User: What surface does this nanobody cover on its target, a bacterial C-methyltransferase domain-containing protein?

Target: MIYKDYDALKEWISGKNQQKRIDQLAKKYKGKKAVIYGAGILSSVIFDNYNLSDLNIVGVADQKFFGSDEEFKGCKAVAPYDMAEINPEVIIIATYNTGNVKDFIKEEILPDVGKIPIEPFVTKSLREKISEFLED

Starting nanobody: QVQLQESGGGLVQAGGSLRLSCAVSGIAVSDLILYWYRQAPGKQRELVAIISRSGYIFYADSAKGRFTISRDNTKNTVYLQMDNLKPEDTAVYYCNAKREVRKYWGQGTQVTVSS

The predicted pose of the binder on its target:
């Protein structure tokens, strides 16, 4: 499965114009506090291989940070239910399977942080979105 | 105003069961994200389980398959059913509640599991 292999994800994302997507997000949300949702392998690939310096990343959120005060890739690690404490203005999803994460954020997180945009870090083709849906 | 009171701890032999209760006053339990933590002597406090406002549930690895968190909105109480207890489950168990950025703690209840 592609999402469990760092090198496979790195190759997959290299076939997209990923730095352009990052730059577009940084321009769209200039001066806005961004939280990256996801601290798994895809998130690691993005942090390791792309320039994120134009994004105002105030934290990285993931369920693995429940009960933890650590960092992820030099950013503050945040448990999902603590996200309101850092006042995000946009949430950027850094997981390969985005649909269930988006639904969780809408149901469980937005009531505390307010109605803010939710963006995918990596844009997917229609075929890739259909494949993600069928795997769920 | 908001208060959490744990109960149900005690001494139990290995393989036994206990049910912990966290009674909530001052706010509806359905408006809270409710956590169970535990702290053994000389160790850091660790997460055991979470139940969200909408009923989403998370378990730490140490609790999966043995412990069950549940909520009774009528009694305004959250429970932790602990089955197949082991000596390493010996700890003070705390309930903790979160509403937005505010956090509330109970006093803790001692669970002791003898071998």
């Amino acid at each position: 499965m592609i999402y469990k292999d760092y090198d496979a994800l790195k190759e997959w994302i290299s076939g997209k114009n990923q730095q352009k997507r990052i730059d577009q997000l940084a321009k769209k949300y200039k001066g806005k506090k961004a939280v990256i949702y996801g601290a798994g392998i895809l998130s690691s690939v993005i942090f390791d291989n792309y320039n994120l310096s134009d994004l105002n990343i105030v934290g990285v959120a993931d369920q693995k940070f429940f009960g933890s005060d650590e960092e992820f890739k030099g950013c503050k690690a945040v448990a999902p239910y603590d996200m309101a404490e850092i006042n995000p203005e946009v949430i950027i999803i850094a997981t390969y399977n985005t649909g269930n994460v988006k639904d969780f954020i809408k149901e469980e997180i937005l009531p505390d942080v307010g109605k803010i945009p939710i963006e995918p870090f990596v844009t997917k083709s229609l075929r890739e979105k259909i494949s993600e849906f069928l795997e769920d | 105003q908001v208060q959490l009171q744990e109960s149900g701890g005690g001494l139990v032999q290995a393989g036994g069961s206990l049910r912990l209760s966290c009674a909530v006053s001052g706010i509806a339990v359905s408006d809270l994200i409710l956590y169970w933590y535990r702290q053994a002597p000389g160790k850091q406090r660790e997460l055991v389980a979470i139940i969200s406002r909408s009923g989403y549930i998370f378990y730490a690895d140490s609790a999966k398959g043995r412990f069950t968190i549940s909520r009774d909105n009528t009694k305004n109480t959250v429970y932790l059913q602990m089955d197949n207890l082991k000596p390493e489950d010996t700890a003070v168990y705390y309930c903790n509640a979160k509403r937005e950025v505010r956090k509330y703690w109970g006093q803790g209840t001692q669970v002791t599991v003898s071998s």

Advisor: It covers a mostly helical patch where the target's aromatic Phe66, Tyr81 and Phe104 lie alongside acidic Asp82, Glu85, Glu108 and Asp112. All structures and binding outcomes here are computed, not measured. Numbering is sequential along each chain and follows no antibody scheme.

User: What happens on changing the binder's tyrosine 56 to arginine and glutamate 100 to alanine?

Advisor: Predicted affinity is higher, and both changes carry forward. In CDR2, Arg56 lies against the target's Phe104 and Glu108, as tyrosine does. In CDR3, Ala100 rests on the target's Asp112, which glutamate only grazes. Adding a positive charge and removing a negative one plausibly suits this acidic surface, though their effects cannot be separated.

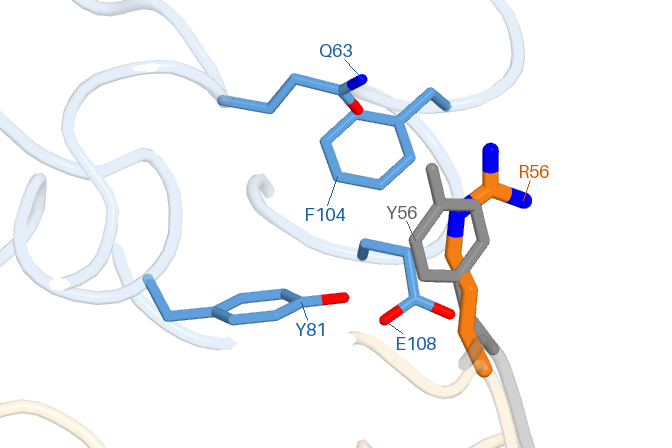
Tyrosine 56 to arginine near the target's Phe104 and Glu108, with the old side chain gray, the new orange and target residues blue. Each close-up shows one of several predicted models, with close polar atoms joined by dashes; only those that persist from model to model count as bonds in the text.

User: And leucine 32 to tyrosine with serine 54 to proline?

Advisor: This mutant comes out ahead in the prediction and becomes the best design so far. Position 32 in CDR1 makes no lasting contact either way. In CDR2, Pro54 gives up serine's hydrogen bond to the target's Glu108 but sits against both Glu107 and Glu108. The binder's Ala100 gains a backbone hydrogen bond to the target's Asp112. Proline may steady the loop, but either change could be responsible.

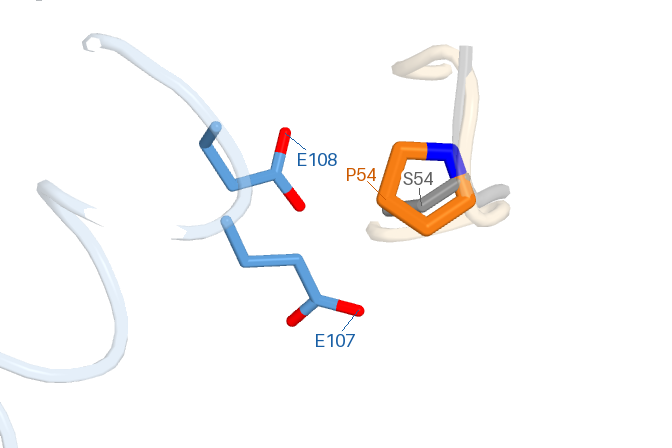
Serine 54 to proline, beside the target's Glu107 and Glu108.

User: What about phenylalanine 58 to methionine and lysine 98 to threonine?

Advisor: The modelled interaction gets much weaker than in the best design so far. CDR3's Lys98 forms salt bridges with the target's Asp82 and Glu85, and short, neutral threonine loses both. In CDR2, Met58 keeps the target's Gln63 and Phe66 but loses Tyr81. The binder's Lys103 picks up a bridge to Asp82, apparently too little compensation.

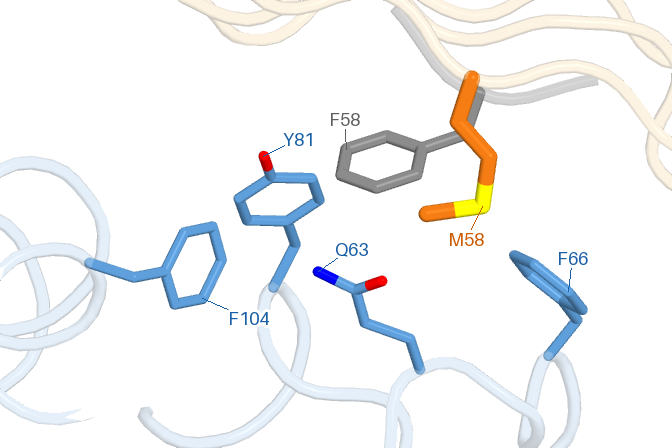
Phenylalanine 58 to methionine, among the target's Gln63, Phe66 and Tyr81.

User: How do tyrosine 35 to asparagine and serine 52 to leucine fare?

Advisor: They are predicted to impair binding severely. CDR2's Ser52 touches the target's Tyr81 and hydrogen-bonds to Glu108, while CDR1's Tyr35 only brushes Tyr81 and Asp82. The mutant cannot be placed reliably, so crowding by the larger, nonpolar leucine is only a guess.

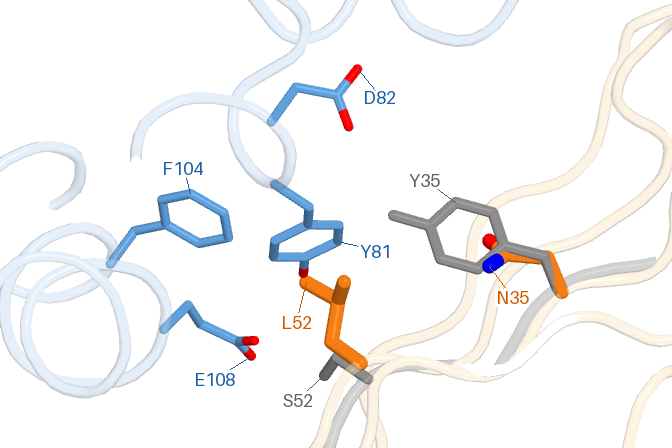
Serine 52 to leucine and tyrosine 35 to asparagine, laid onto the earlier pose near the target's Tyr81, Asp82 and Glu108.

User: What if arginine 56 and arginine 99 both change to phenylalanine?

Advisor: Predicted affinity is far lower. In the best design so far, Arg56 leans on the target's Phe104 and forms a salt bridge with Glu108, whereas Phe56 merely skims Glu108. CDR3's position 99 stays at the fringe, so the lost Arg56 contacts seem the likelier cause.

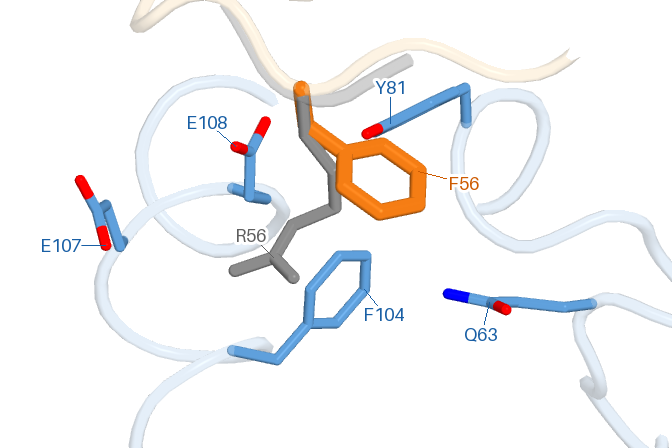
Arginine 56 to phenylalanine, near the target's Phe104 and Glu108.

User: And arginine 53 to proline with arginine 99 to lysine?

Advisor: This is expected to be a much weaker binder. CDR2's Arg53 pairs with the target's Asp112, while proline finds no stable partner. The binder also loses contact with the target's Gly67 and Ala84. Lys99 preserves its charge and glancing contact, which points toward position 53.

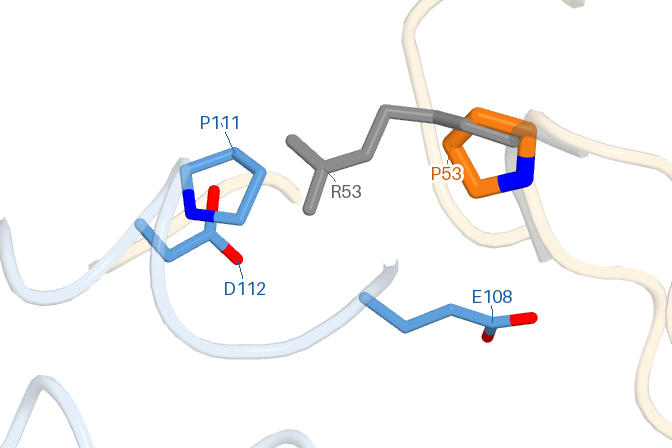
Arginine 53 to proline, near the target's Glu108, Pro111 and Asp112.

User: What comes of tyrosine 35 to arginine and lysine 98 to aspartate?

Advisor: The mutant falls far behind in the prediction. No dependable bound structure emerges, but aspartate puts a negative charge where lysine bridges the target's Asp82 and Glu85, so repulsion is a reasonable inference.

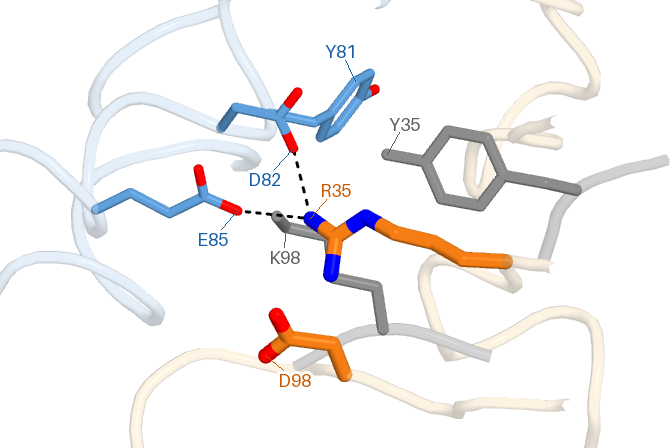
Lysine 98 to aspartate and tyrosine 35 to arginine, by the target's Tyr81, Asp82 and Glu85.

User: How about proline 54 to tyrosine and phenylalanine 58 to lysine?

Advisor: Modelled binding gets much weaker. Tyr54 keeps proline's contacts. Lys58 touches the target's Phe66 and hydrogen-bonds to the Gln63 backbone but loses Tyr81, and the binder's Val101 leaves the target's Ala84 and Glu85. A flexible, charged chain probably fits this aromatic patch poorly.

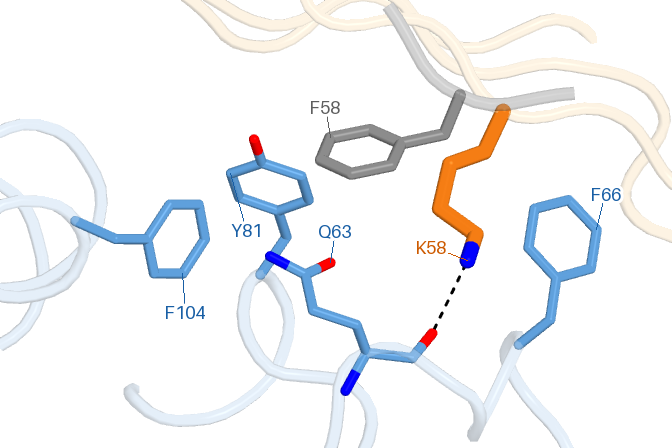
Phenylalanine 58 to lysine, among the target's Gln63, Phe66 and Tyr81.

User: And isoleucine 33 to tryptophan with tyrosine 35 to asparagine?

Advisor: Predicted affinity is about the same, so neither change is kept. CDR1's Ile33 touches only the target's Tyr81, while tryptophan adds Phe66, Pro80, Glu108 and a hydrogen bond to Asp112. Asn35 also meets Tyr81. However, the binder's Ser52 loses Tyr81, and its Lys98 and Val101 lose Glu85, so gains and losses may cancel.

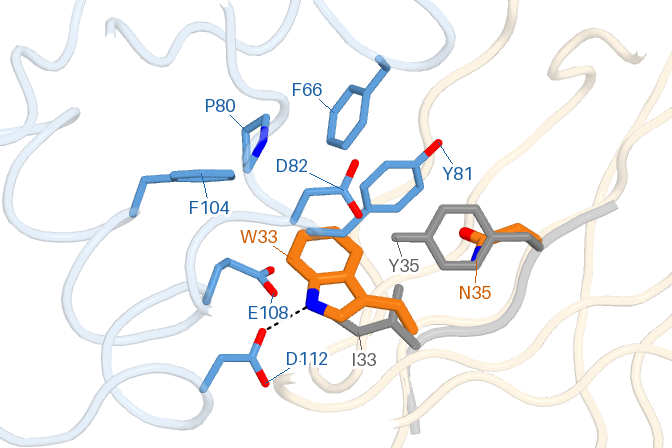
Isoleucine 33 to tryptophan and tyrosine 35 to asparagine, near the target's Phe66, Pro80, Tyr81, Glu108 and Asp112.

User: What do arginine 53 to tyrosine and lysine 98 to glutamine do?

Advisor: They lower predicted affinity sharply. Tyr53 hydrogen-bonds to the target's Asp112, and Gln98 to its Asp82 and Tyr81 backbone, but both positions lose their salt bridges. Neutral hydrogen bonds seem a poor substitute for charge pairing, even with a new bridge from Arg56 to the target's Glu107.

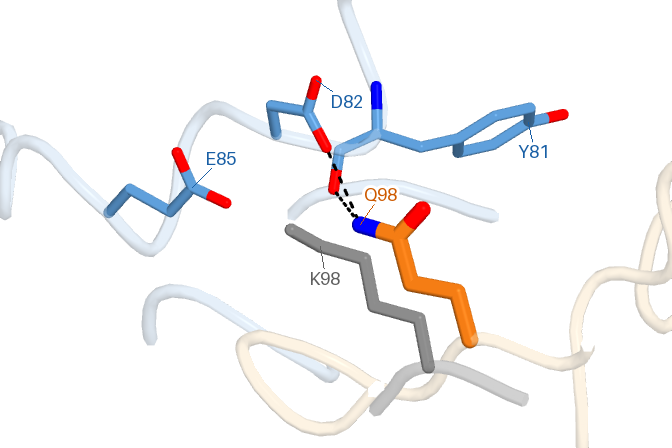
Lysine 98 to glutamine, beside the target's Tyr81, Asp82 and Glu85.

User: And arginine 53 to glycine with alanine 100 to glutamine?

Advisor: A far weaker binder is expected. Its placement is uncertain, but both original residues engage the target's Asp112. Glycine cannot form the salt bridge, and glutamine may be too large for alanine's place.

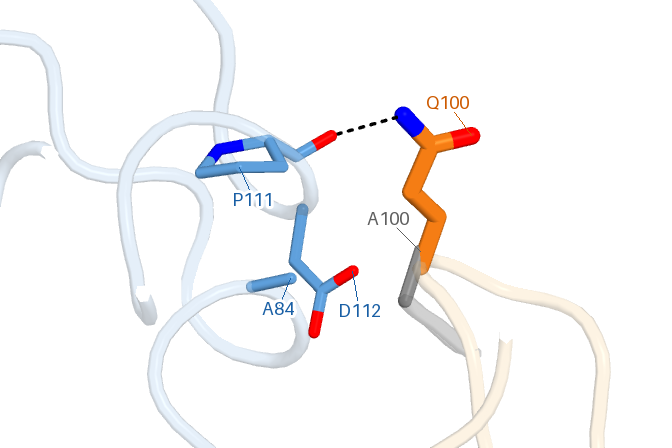
Alanine 100 to glutamine, near the target's Ala84, Pro111 and Asp112.

User: What about tyrosine 35 to arginine and phenylalanine 58 to tyrosine?

Advisor: The pair is predicted to impair binding greatly. Arg35 gains a salt bridge to the target's Asp82, yet Tyr58 retains only Phe66 of phenylalanine's three target partners. The added hydroxyl may displace the ring, though Arg35 could also carry a cost.

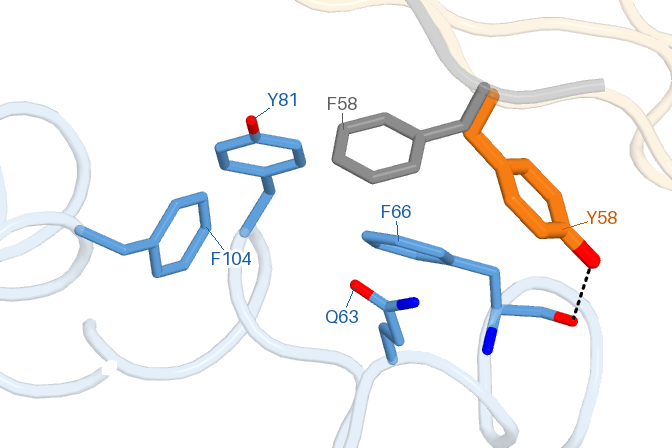
Phenylalanine 58 to tyrosine, among the target's Gln63, Phe66 and Tyr81.

User: What if arginine 53 and alanine 100 both change to threonine?

Advisor: This mutant comes out far behind in the prediction. There is no trustworthy structure to explain why. Threonine cannot replace Arg53's charge at the target's Asp112, and its branching at position 100 might disturb the backbone hydrogen bond there.

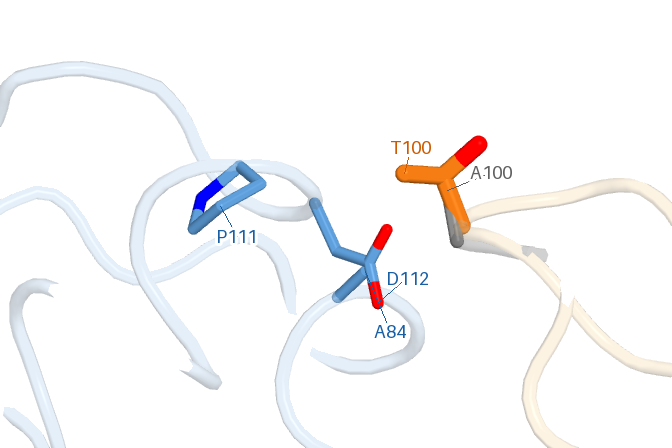
Alanine 100 to threonine, laid onto the earlier pose near the target's Ala84, Pro111 and Asp112.

User: And serine 52 to lysine with arginine 99 to histidine?

Advisor: Computed affinity is much lower. The binding arrangement is unresolved, but Arg99 hardly reaches the target, so suspicion falls on position 52. Despite its positive charge, lysine may not fit where serine meets the target's Tyr81 and Glu108.

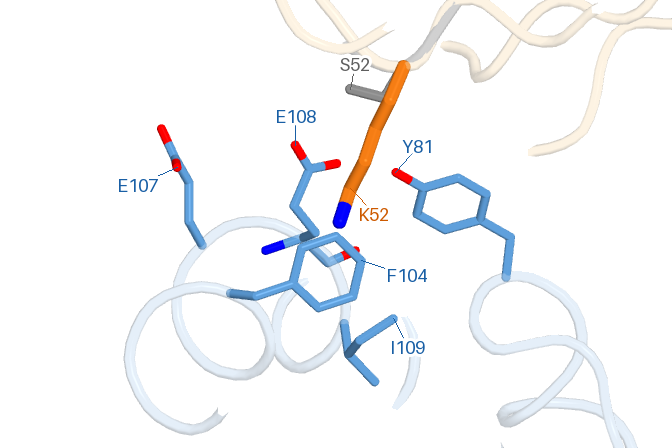
Serine 52 to lysine, laid onto the earlier pose near the target's Tyr81, Phe104 and Glu108.

User: How do phenylalanine 58 to tryptophan and arginine 99 to glycine fare?

Advisor: The modelled interaction gets weaker. Trp58 keeps the target's Phe66 but loses Gln63 and Tyr81. Gly99 has no steady contact, its neighbor Ala100 loses the hydrogen bond to the target's Asp112, and Val101 leaves Ala84 and Glu85. The larger ring may fit poorly, and glycine may loosen CDR3.

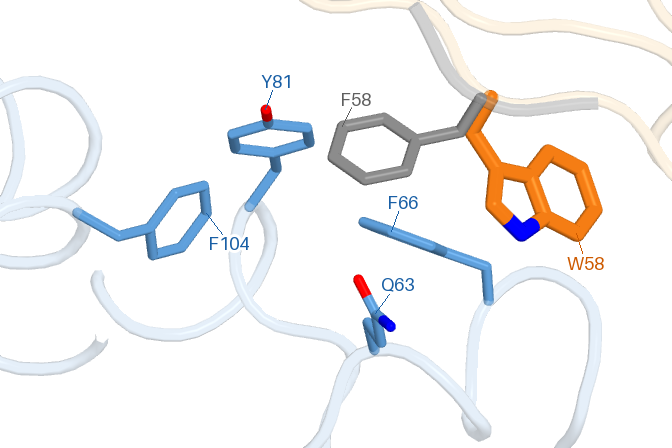
Phenylalanine 58 to tryptophan, among the target's Gln63, Phe66 and Tyr81.

User: Which design is best overall?

Advisor: The one combining leucine 32 to tyrosine, serine 54 to proline, tyrosine 56 to arginine and glutamate 100 to alanine. Its predicted affinity is far higher than the starting nanobody's, and its interface is modelled with confidence.

Final nanobody: QVQLQESGGGLVQAGGSLRLSCAVSGIAVSDYILYWYRQAPGKQRELVAIISRPGRIFYADSAKGRFTISRDNTKNTVYLQMDNLKPEDTAVYYCNAKRAVRKYWGQGTQVTVSS

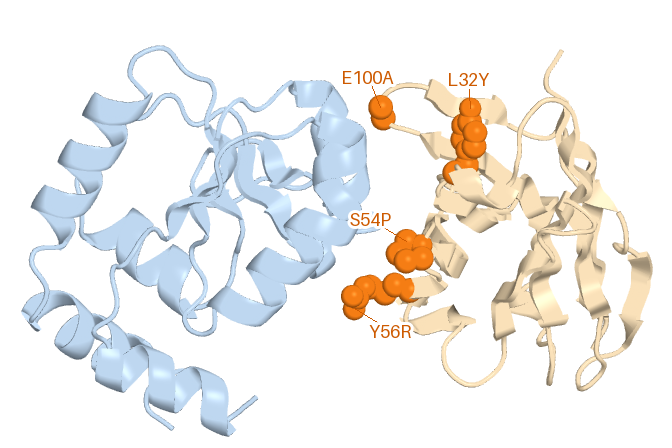
The final complex, with the target pale blue, the binder pale orange and the changed side chains as orange spheres.

User: So what does this target want from a binder?

Advisor: The predictions favor positive side chains facing its acids: the binder's Arg53 at Asp112, Arg56 at Glu108, Lys98 at Asp82 and Glu85, and Lys103 at Glu85. They favor hydrophobic cover for the target's Phe66 and Tyr81, supplied by Phe58 with Ile33, Leu47 and Ile50, and compact binder residues at close contacts: Ser52, Pro54, Ala100 and Val101.

They disfavor mutants that remove the charge at 53, 56 or 98, enlarge 52 or 100, or replace Phe58, and extra contacts alone do not ensure a gain. Because the changes come in pairs, each single-position preference remains an inference.